The target is a glutaredoxin from Actinomycetes: MSGSQPSERSLGTVRPREHHDPRRRVTLVTAPACHLCEDAYTLLTERAEQGLLQLTVVEMQSPQGESLIARHRPPLFPMVLLDDRLLSCGRLSRGKLDRVLESPV

The starting binder is a 119-residue nanobody: QVQLVESGGGLVQPGGSLRLSCAASGSVNSIDDSGWYRQAPGEQRESVASMKSDGSTNYADSVKGRFTISRDNAKNTVALQMNSLKPEDTAVYYCHALLRIGSVREFYWGQGTQVTVSS

This is the structural model for those sequences.
């Protein structure tokens, strides 16, 4: 399992597999003083260590966070994106995450 | 290519010391949150020591007073000084870090370094 994190995706299969990293990209958008954000961070780092995802962490008040919040309008934090699509807001479900990580996009 | 590389593991007698080092290589601006966890065969991983970007630290009770985490921002390295080592400290030690790369932060972990405490 590699932790490679290039700007390009890792390589593909039928098409050039070498250009696609098979790992799903997860973005965790966090708020200050947020217990659910700490819980999500713990769960996501565990899965990243298993090579199941690449994890990017964004603070809500950063330029990137402000852009993501404007796009997705999360009612609660943390906001979790999977391959740039909204996965959850608030408590991140272990079961839901694992089911999605086992399913190709 | 960005990666974390651990070094400094090995075999040591009880009561001895080791210093683990973890270097961030590649185009990395800085190390934010960082830490060490360990895993012995057949056991669940255990967080050993962590350091937040503001320098605050946290230690597992089992290592408090014996282990010290530190960070060298100029060299993008994290270290774990391990003193008064005991057989129960035997494990593979992994560093992990949230690395700032350009305008985002990405989580990385190392491949691990073995520490064996045995007479």
């Amino acid at each position: 399992m590699s932790g490679s994190q290039p700007s390009e995706r890792s390589l593909g299969t039928v098409r050039p597999r070498e250009h696609h990293d098979p790992r799903r990209r997860v973005t965790l958008v966090t708020a200050p003083a947020c217990h659910l954000c700490e819980d999500a961070y713990t769960l996501l780092t565990e899965r990243a260590e298993q090579g199941l995802l690449q994890l990017t962490v964004v603070e809500m008040q950063s330029p990137q966070g402000e852009s993501l919040i404007a796009r997705h309008r999360p009612p609660l934090f943390p906001m979790v994106l999977l391959d740039d699509r909204l996965l959850s807001c608030g408590r991140l479900s272990r079961g839901k995450l694992d089911r999605v990580l086992e399913s190709p996009v | 290519q960005v990666q974390l590389v651990e070094s400094g593991g090995g075999l040591v007698q009880p009561g001895g010391s080791l210093r683990l080092s973890c270097a961030a290589s590649g185009s990395v601006n800085s190390i934010d949150d960082s830490g060490w966890y360990r895993q012995a065969p057949g056991e669940q991983r255990e967080s050993v020591a962590s350091m937040k970007s503001d320098g605050s630290t946290n230690y597992a009770d089992s290592v408090k007073g014996r282990f010290t985490i530190s960070r060298d921002n100029a060299k993008n390295t994290v270290a774990l000084q391990m003193n008064s080592l005991k057989p129960e400290d035997t494990a593979v030690y992994y560093c992990h870090a949230l690395l700032r790369i350009g305008s985002v932060r990405e989580f990385y972990w190392g491949q691990g370094t073995q520490v064996t405490v045995s007479s």

The site spans a target helix carrying Tyr41, Thr45, Ala48 and Glu49, a strand from Leu55 to Glu59, and nearby Gln64. The binder's CDR3 loop runs along the strand, pairing backbone to backbone through Arg105 and Phe107, while its framework residues Tyr37, Arg45 and Trp109 meet the helix. Numbering is sequential along each chain, with no antibody scheme applied.

Nothing here is measured in a lab: every structure and outcome is a computer prediction. Each round mutates the working design, meaning the best one so far.

## Round 1: Glu106 and Phe107

The binder's Glu106 only grazes the target's Leu55 and Thr56, while Phe107 rests against Tyr41, Thr45 and Leu55 and pairs with Leu55's backbone. What does p.Glu106His + p.Phe107Lys do to binding? It sharply weakens predicted binding, leaving no reliable pose. Putting a charge on a largely nonpolar patch is a plausible cause, though the two mutations cannot be separated.

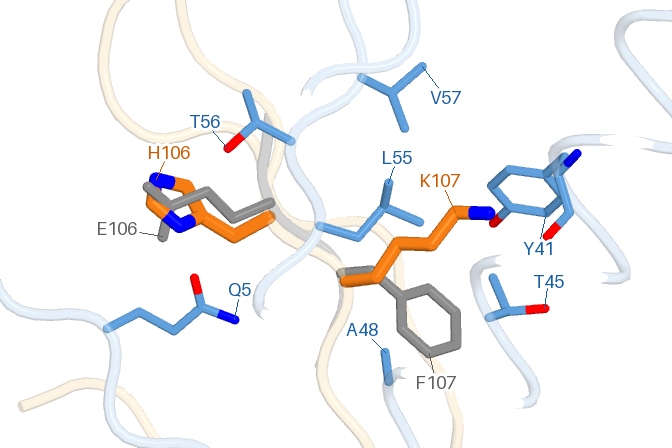
The p.Glu106His + p.Phe107Lys variant is laid onto the earlier pose near target Tyr41, Thr45, Leu55 and Thr56, with old side chains gray, new ones orange and target residues blue. Throughout, dashed lines are the polar contacts of just the one model drawn; the text counts only contacts that most of the models share.

## Round 2: Val104 and Arg105

The binder's Val104 sits against the target's Thr56, and Arg105 pairs with Val57's backbone and forms a salt bridge with Glu59. Is the p.Val104Leu + p.Arg105Asn variant a weaker or stronger partner? Much weaker, the prediction says, with no trustworthy placement. Asparagine cannot make the salt bridge, but the differently branched leucine may share the blame.

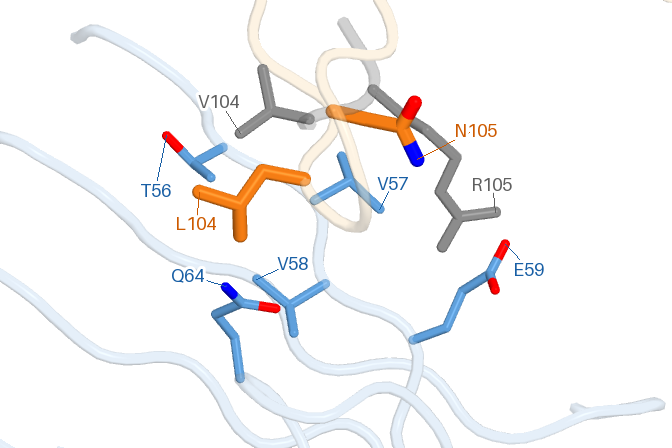
Mutations p.Val104Leu + p.Arg105Asn are shown beside target Thr56, Val57 and Glu59.

## Round 3: Val104

Is p.Val104Ile, at the binder's contact with target Thr56, a stronger binder than the working design? No, it is predicted to be equivalent, and valine stays. Isoleucine also reaches the target's Val58 and Gln64, but as the pose shifts, binder Arg45 loses its salt bridge with target Glu49. Gains and losses may cancel.

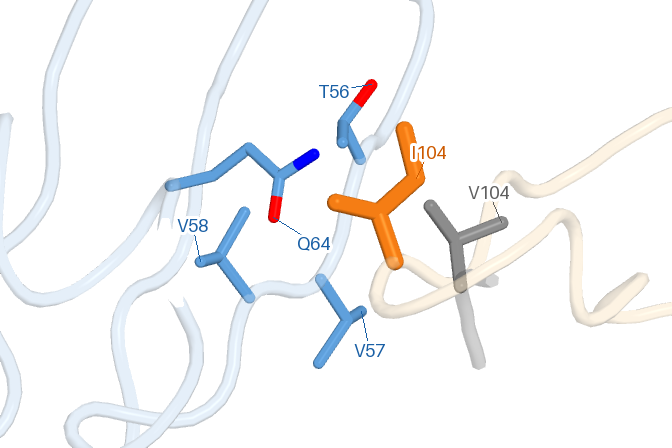
Mutation p.Val104Ile is shown with target Thr56, Val58 and Gln64.

## Round 4: Tyr108

The binder's Tyr108, in CDR3, has no consistent contact with the target. What consequence does p.Tyr108Ser have? Predicted binding becomes stronger, and this becomes the working design.

Serine makes no lasting contact either, so the effect is probably indirect. The pose shifts, and the binder's Asp33 now hydrogen-bonds to and rests against the target's Tyr41. Binder Arg45 trades its salt bridge with target Glu49 for a hydrogen bond to that residue's backbone, while Phe107 and Trp109 lose some packing on the helix.

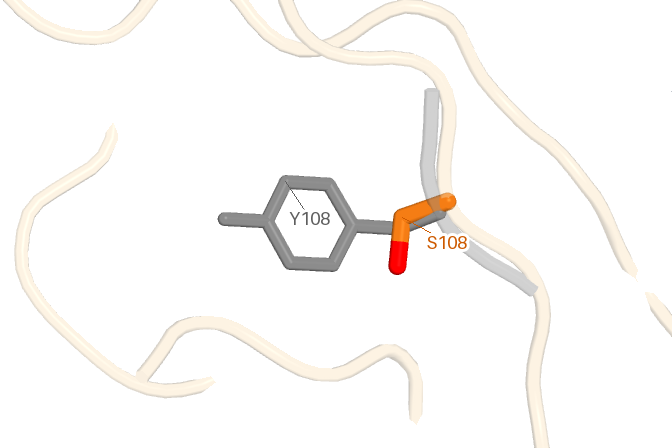
Mutation p.Tyr108Ser is shown with the old binder laid onto the new pose and no target residue close enough to draw.

## Round 5: Ser103

The binder's Ser103, in CDR3, hydrogen-bonds to the target's Gln64. Is the binder improved by p.Ser103Pro? It appears not: predicted binding worsens greatly, and no dependable pose emerges. Proline has neither a hydroxyl nor a backbone NH to donate a hydrogen bond, and its ring may distort the loop next to the paired strand.

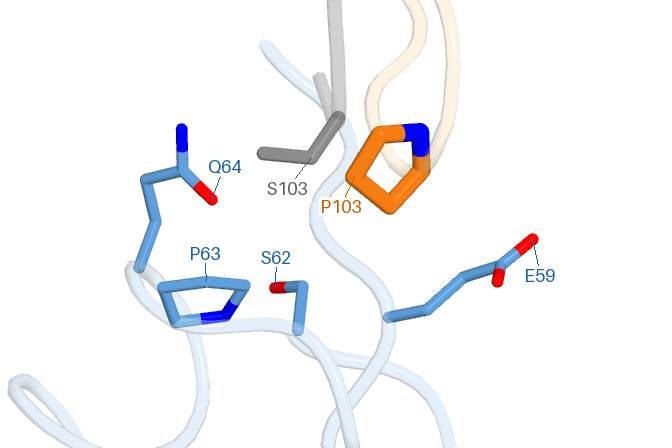
Mutation p.Ser103Pro is shown near target Ser62, Pro63 and Gln64.

## Round 6: Glu106

The binder's Glu106 lightly brushes the target's Leu55 and Thr56. What would you expect from p.Glu106Val? Expect weaker binding, so glutamate stays. Valine brushes the same residues plus Gln54. Elsewhere, binder Tyr37 gains a hydrogen bond to target Glu49, while binder Asp33 and Trp109 lose packing on target Tyr41 and Arg23. These mixed changes offer no clear explanation.

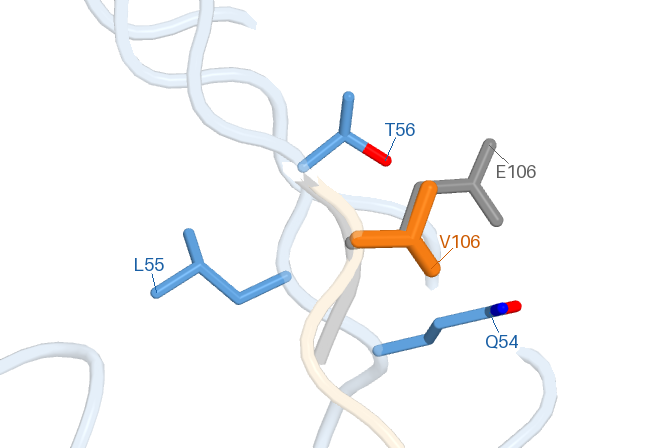
Mutation p.Glu106Val is shown beside target Gln54, Leu55 and Thr56.

## Round 7: Arg105

In the working design, binder Arg105 lies against the target's Val57 and pairs with its backbone. What does p.Arg105Glu do to binding? It is predicted to weaken it. The binder adopts a different pose, with Glu105 pairing to the backbone of target Leu55 and Val57 and hydrogen-bonding to Thr56. A negative charge may suit the original position poorly, given the target's Glu59 nearby.

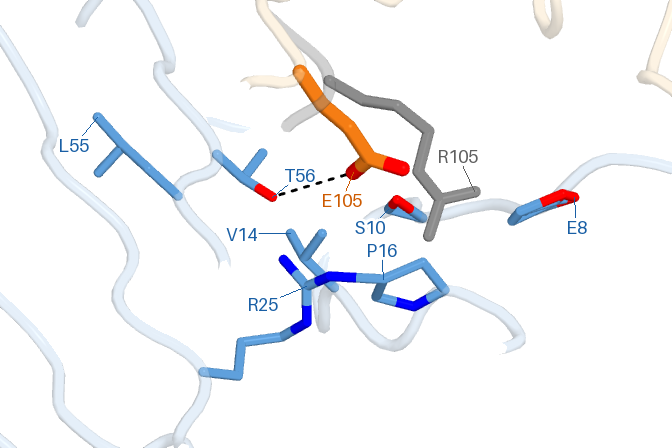
Mutation p.Arg105Glu is shown with the old binder laid onto the new pose, near target Pro16, Arg25, Leu55 and Thr56.

## Round 8: Val104

The binder's Val104 now leans on the target's Gln64. Is the p.Val104Tyr variant a weaker or stronger partner? Weaker, by prediction. Tyrosine touches both Thr56 and Gln64 on the target, but the pose shifts and binder Trp109 leaves target Arg23. Since isoleucine is tolerated here, the ring may be too bulky.

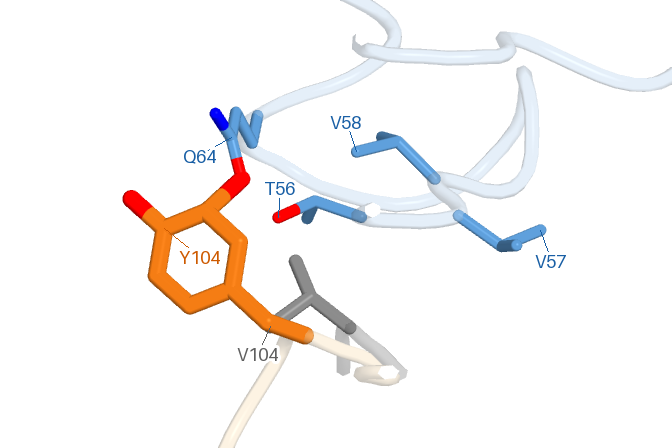
Mutation p.Val104Tyr is shown with target Thr56, Val58 and Gln64.

## Round 9: Leu98

The binder's Leu98, in CDR3, touches the target's Tyr41 and Val57, between helix and strand. Is p.Leu98Phe a stronger binder than the working design? Yes, it is predicted to be stronger, and it is carried forward. With a shift in pose, phenylalanine keeps both contacts and adds the target's Thr45 and Leu55. Its broad, flat ring probably covers this largely nonpolar patch more fully.

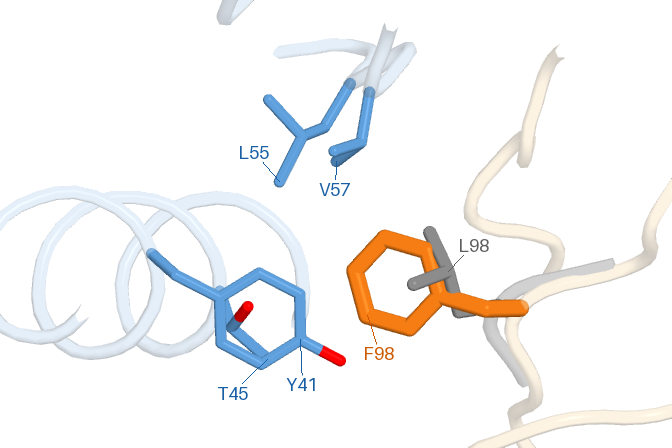
Mutation p.Leu98Phe is shown among target Tyr41, Thr45, Leu55 and Val57.

## Round 10: Asn29

The binder's Asn29, in CDR1, makes no regular contact with the target. What consequence does p.Asn29Asp have? None to speak of: predicted binding is unchanged, and asparagine stays. Aspartate also sits clear of the target, which probably explains why its charge matters little.

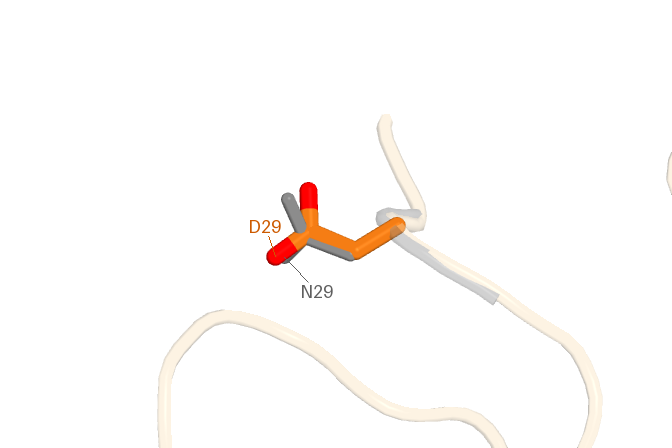
Mutation p.Asn29Asp is shown with no target residue close enough to draw.

## Round 11: Asp54

The binder's Asp54, in CDR2, also lies outside the interface. Is the binder improved by p.Asp54Gly? It appears not, as predicted binding holds steady, and aspartate stays. The pose shifts, but glycine makes no stable contact, and the missing side chain seems to cost nothing.

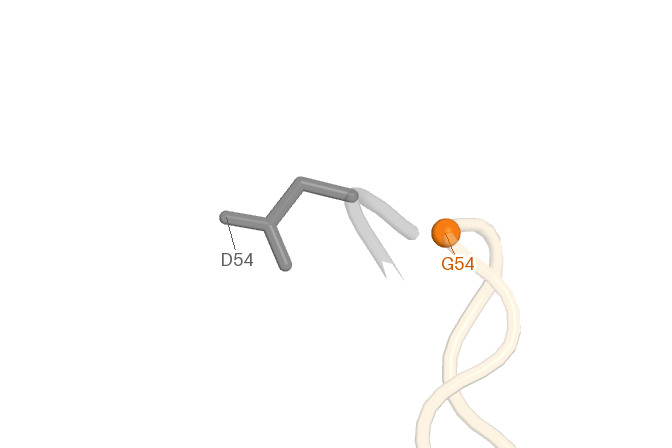
Mutation p.Asp54Gly is shown with no target residue within drawing range.

## Round 12: Asp33

The binder's Asp33, in CDR1, hydrogen-bonds to the target's Tyr41. What would you expect from p.Asp33Val? Expect much weaker binding. The pose shifts, and valine only skims the target's Tyr41, Thr45 and Glu49. A carboxylate is a good acceptor for a tyrosine hydroxyl, and valine offers no substitute, which probably accounts for the drop.

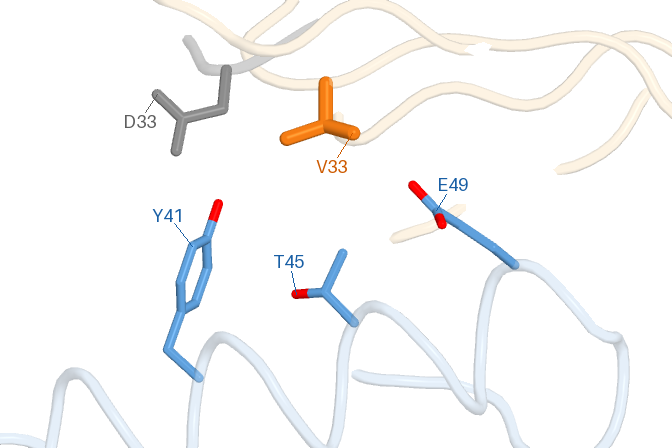
Mutation p.Asp33Val is shown near target Tyr41, Thr45 and Glu49.

## Round 13: Asp32 and Ser108

Neither Asp32 nor Ser108 of the binder keeps a contact with the target. What does p.Asp32Gly + p.Ser108Tyr do to binding? It strengthens predicted binding, and both mutations enter the working design, restoring the original Tyr108.

Neither new residue engages the target steadily, but binder Trp109 gains a hydrogen bond to the backbone of target Ala48. The benefit looks indirect and cannot be assigned to either mutation alone.

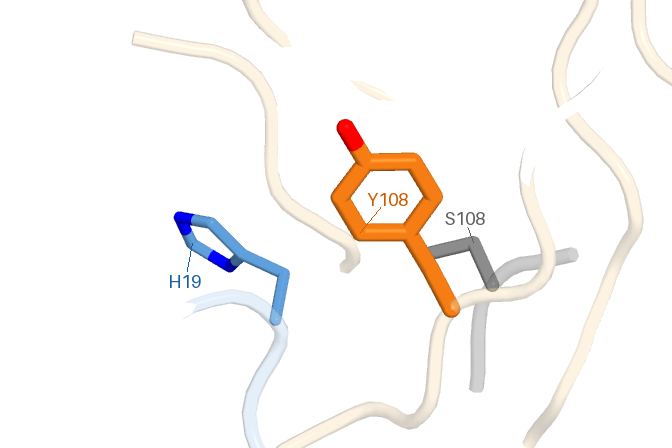
Mutation p.Ser108Tyr is shown near target His19.

## Round 14: Phe98 and Phe107

The binder's Phe98 covers the target's Tyr41, Thr45 and Leu55, while Phe107 now rests on Ala48 and Glu49 and still pairs with Leu55's backbone. Is the p.Phe98Thr + p.Phe107Ile variant a weaker or stronger partner? Far weaker, by prediction, with no credible pose. Removing both rings probably strips out much of the interface's nonpolar core, though each one's share is unknown.

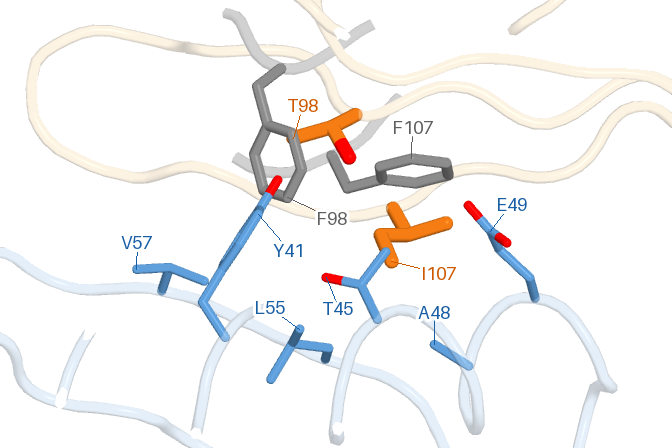
Mutations p.Phe98Thr + p.Phe107Ile are shown with target Tyr41, Thr45, Ala48, Glu49 and Leu55.

## Round 15: Tyr108

The binder's restored Tyr108 has no persistent target contact. Is p.Tyr108Arg a stronger binder than the working design? No, the two are predicted to be equivalent, so tyrosine stays. Arginine just reaches the target's Gln54, and a shift brings binder Phe107 against target Leu55. Position 108 seems to contribute little directly.

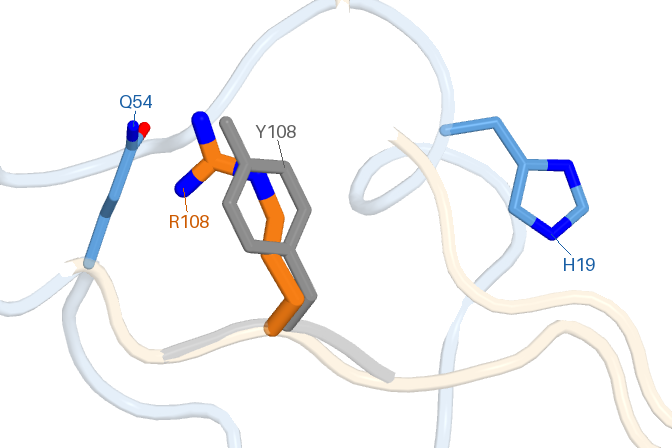
Mutation p.Tyr108Arg is shown near target His19 and Gln54.

## Round 16: Ser103 and Phe107

The binder's Ser103 hydrogen-bonds to the target's Gln64, and Phe107 lies on Ala48 and Glu49 while pairing with Leu55. What consequence does p.Ser103Ala + p.Phe107Met have? Predicted binding becomes much weaker.

Methionine keeps phenylalanine's contacts, but alanine loses the hydrogen bond and touches the target's Ser62 instead. The pose shifts, drawing binder Phe98 off target Thr45, and binder Val104 and Glu106 off target Thr56. The missing hydroxyl, the missing ring or both could be responsible.

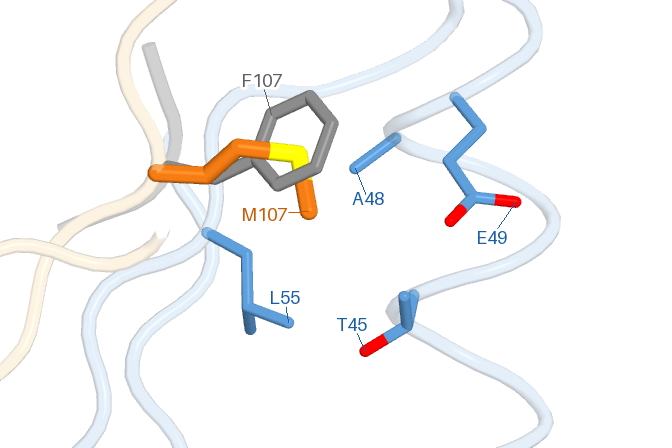
Mutation p.Phe107Met is shown with target Thr45, Ala48, Glu49 and Leu55.

## Round 17: Val104

The binder's Val104 now nestles among the target's Thr56, Val58 and Gln64. Is the binder improved by p.Val104Trp? It appears not; predicted binding worsens. Tryptophan keeps the first two contacts, but the pose shifts, and both it and neighboring Ser103 lose hold of the target's Gln64. As with tyrosine, a large ring seems to crowd this spot.

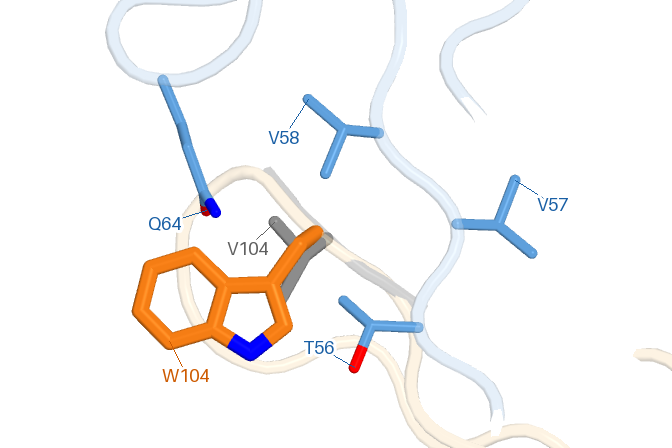
Mutation p.Val104Trp is shown with target Thr56, Val58 and Gln64.

## Round 18: Asp33 and Phe98

The binder's Asp33 hydrogen-bonds to the target's Tyr41, and Phe98 sits against Tyr41, Thr45 and Leu55. What would you expect from p.Asp33Ser + p.Phe98Trp? Expect much weaker binding.

In the shifted pose, serine has no steady contact. Tryptophan hydrogen-bonds to the target's Tyr41 and touches Leu55 and Val57, but no longer Thr45. Round 12 makes the loss of aspartate a likely contributor, although the larger ring may also hurt.

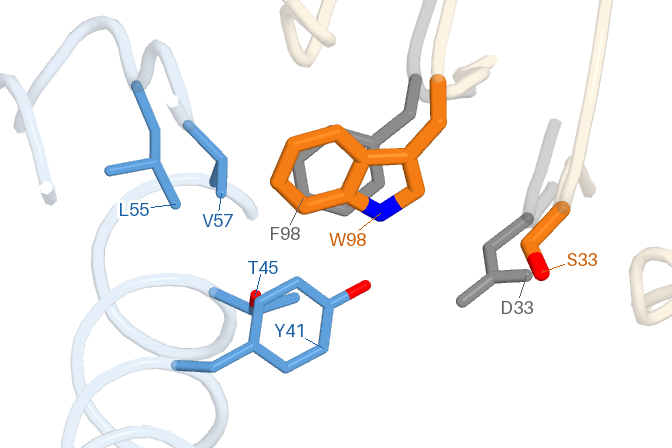
Mutations p.Asp33Ser + p.Phe98Trp are shown near target Tyr41, Thr45, Leu55 and Val57.

## What the predictions favor

The best design comes from round 13 and differs from the start by p.Asp32Gly + p.Leu98Phe. It is predicted to bind far better than the starting nanobody, and its interface is modelled with confidence.

Its sequence is: QVQLVESGGGLVQPGGSLRLSCAASGSVNSIGDSGWYRQAPGEQRESVASMKSDGSTNYADSVKGRFTISRDNAKNTVALQMNSLKPEDTAVYYCHAFLRIGSVREFYWGQGTQVTVSS

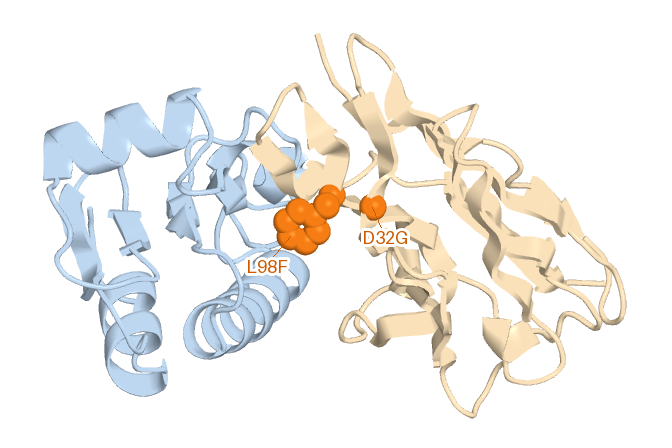
The final complex is shown with the target pale blue, the binder pale orange and the side chains that differ from the start as orange spheres.

Against the target's helix, the predictions favor two phenylalanines on the binder: Phe98 over Tyr41, Thr45 and Leu55, and Phe107 over Ala48 and Glu49. Every variant replacing Phe107 fares much worse, though each carries a second mutation. The binder's Tyr37, His96 and Trp109 gather around target Glu49, and Tyr94 and Trp109 reach target Pro16.

Along the target's strand, they favor backbone pairing from binder positions 105 and 107, a compact branched side chain such as valine or isoleucine at 104, arginine over glutamate at 105, and glutamate over valine at 106. At the edges, they favor polar partners: binder Asp33 for target Tyr41 and binder Ser103 for target Gln64. The binder's Arg100 also forms a salt bridge with target Glu59, though no round tests it.

The predictions argue against large rings at binder position 104, proline at 103, a negative charge at 105 and giving up the aspartate at 33. Binder positions 29 and 54 tolerate the changes tried, and 108 accepts several side chains, with effects that seem to depend on the rest of the design.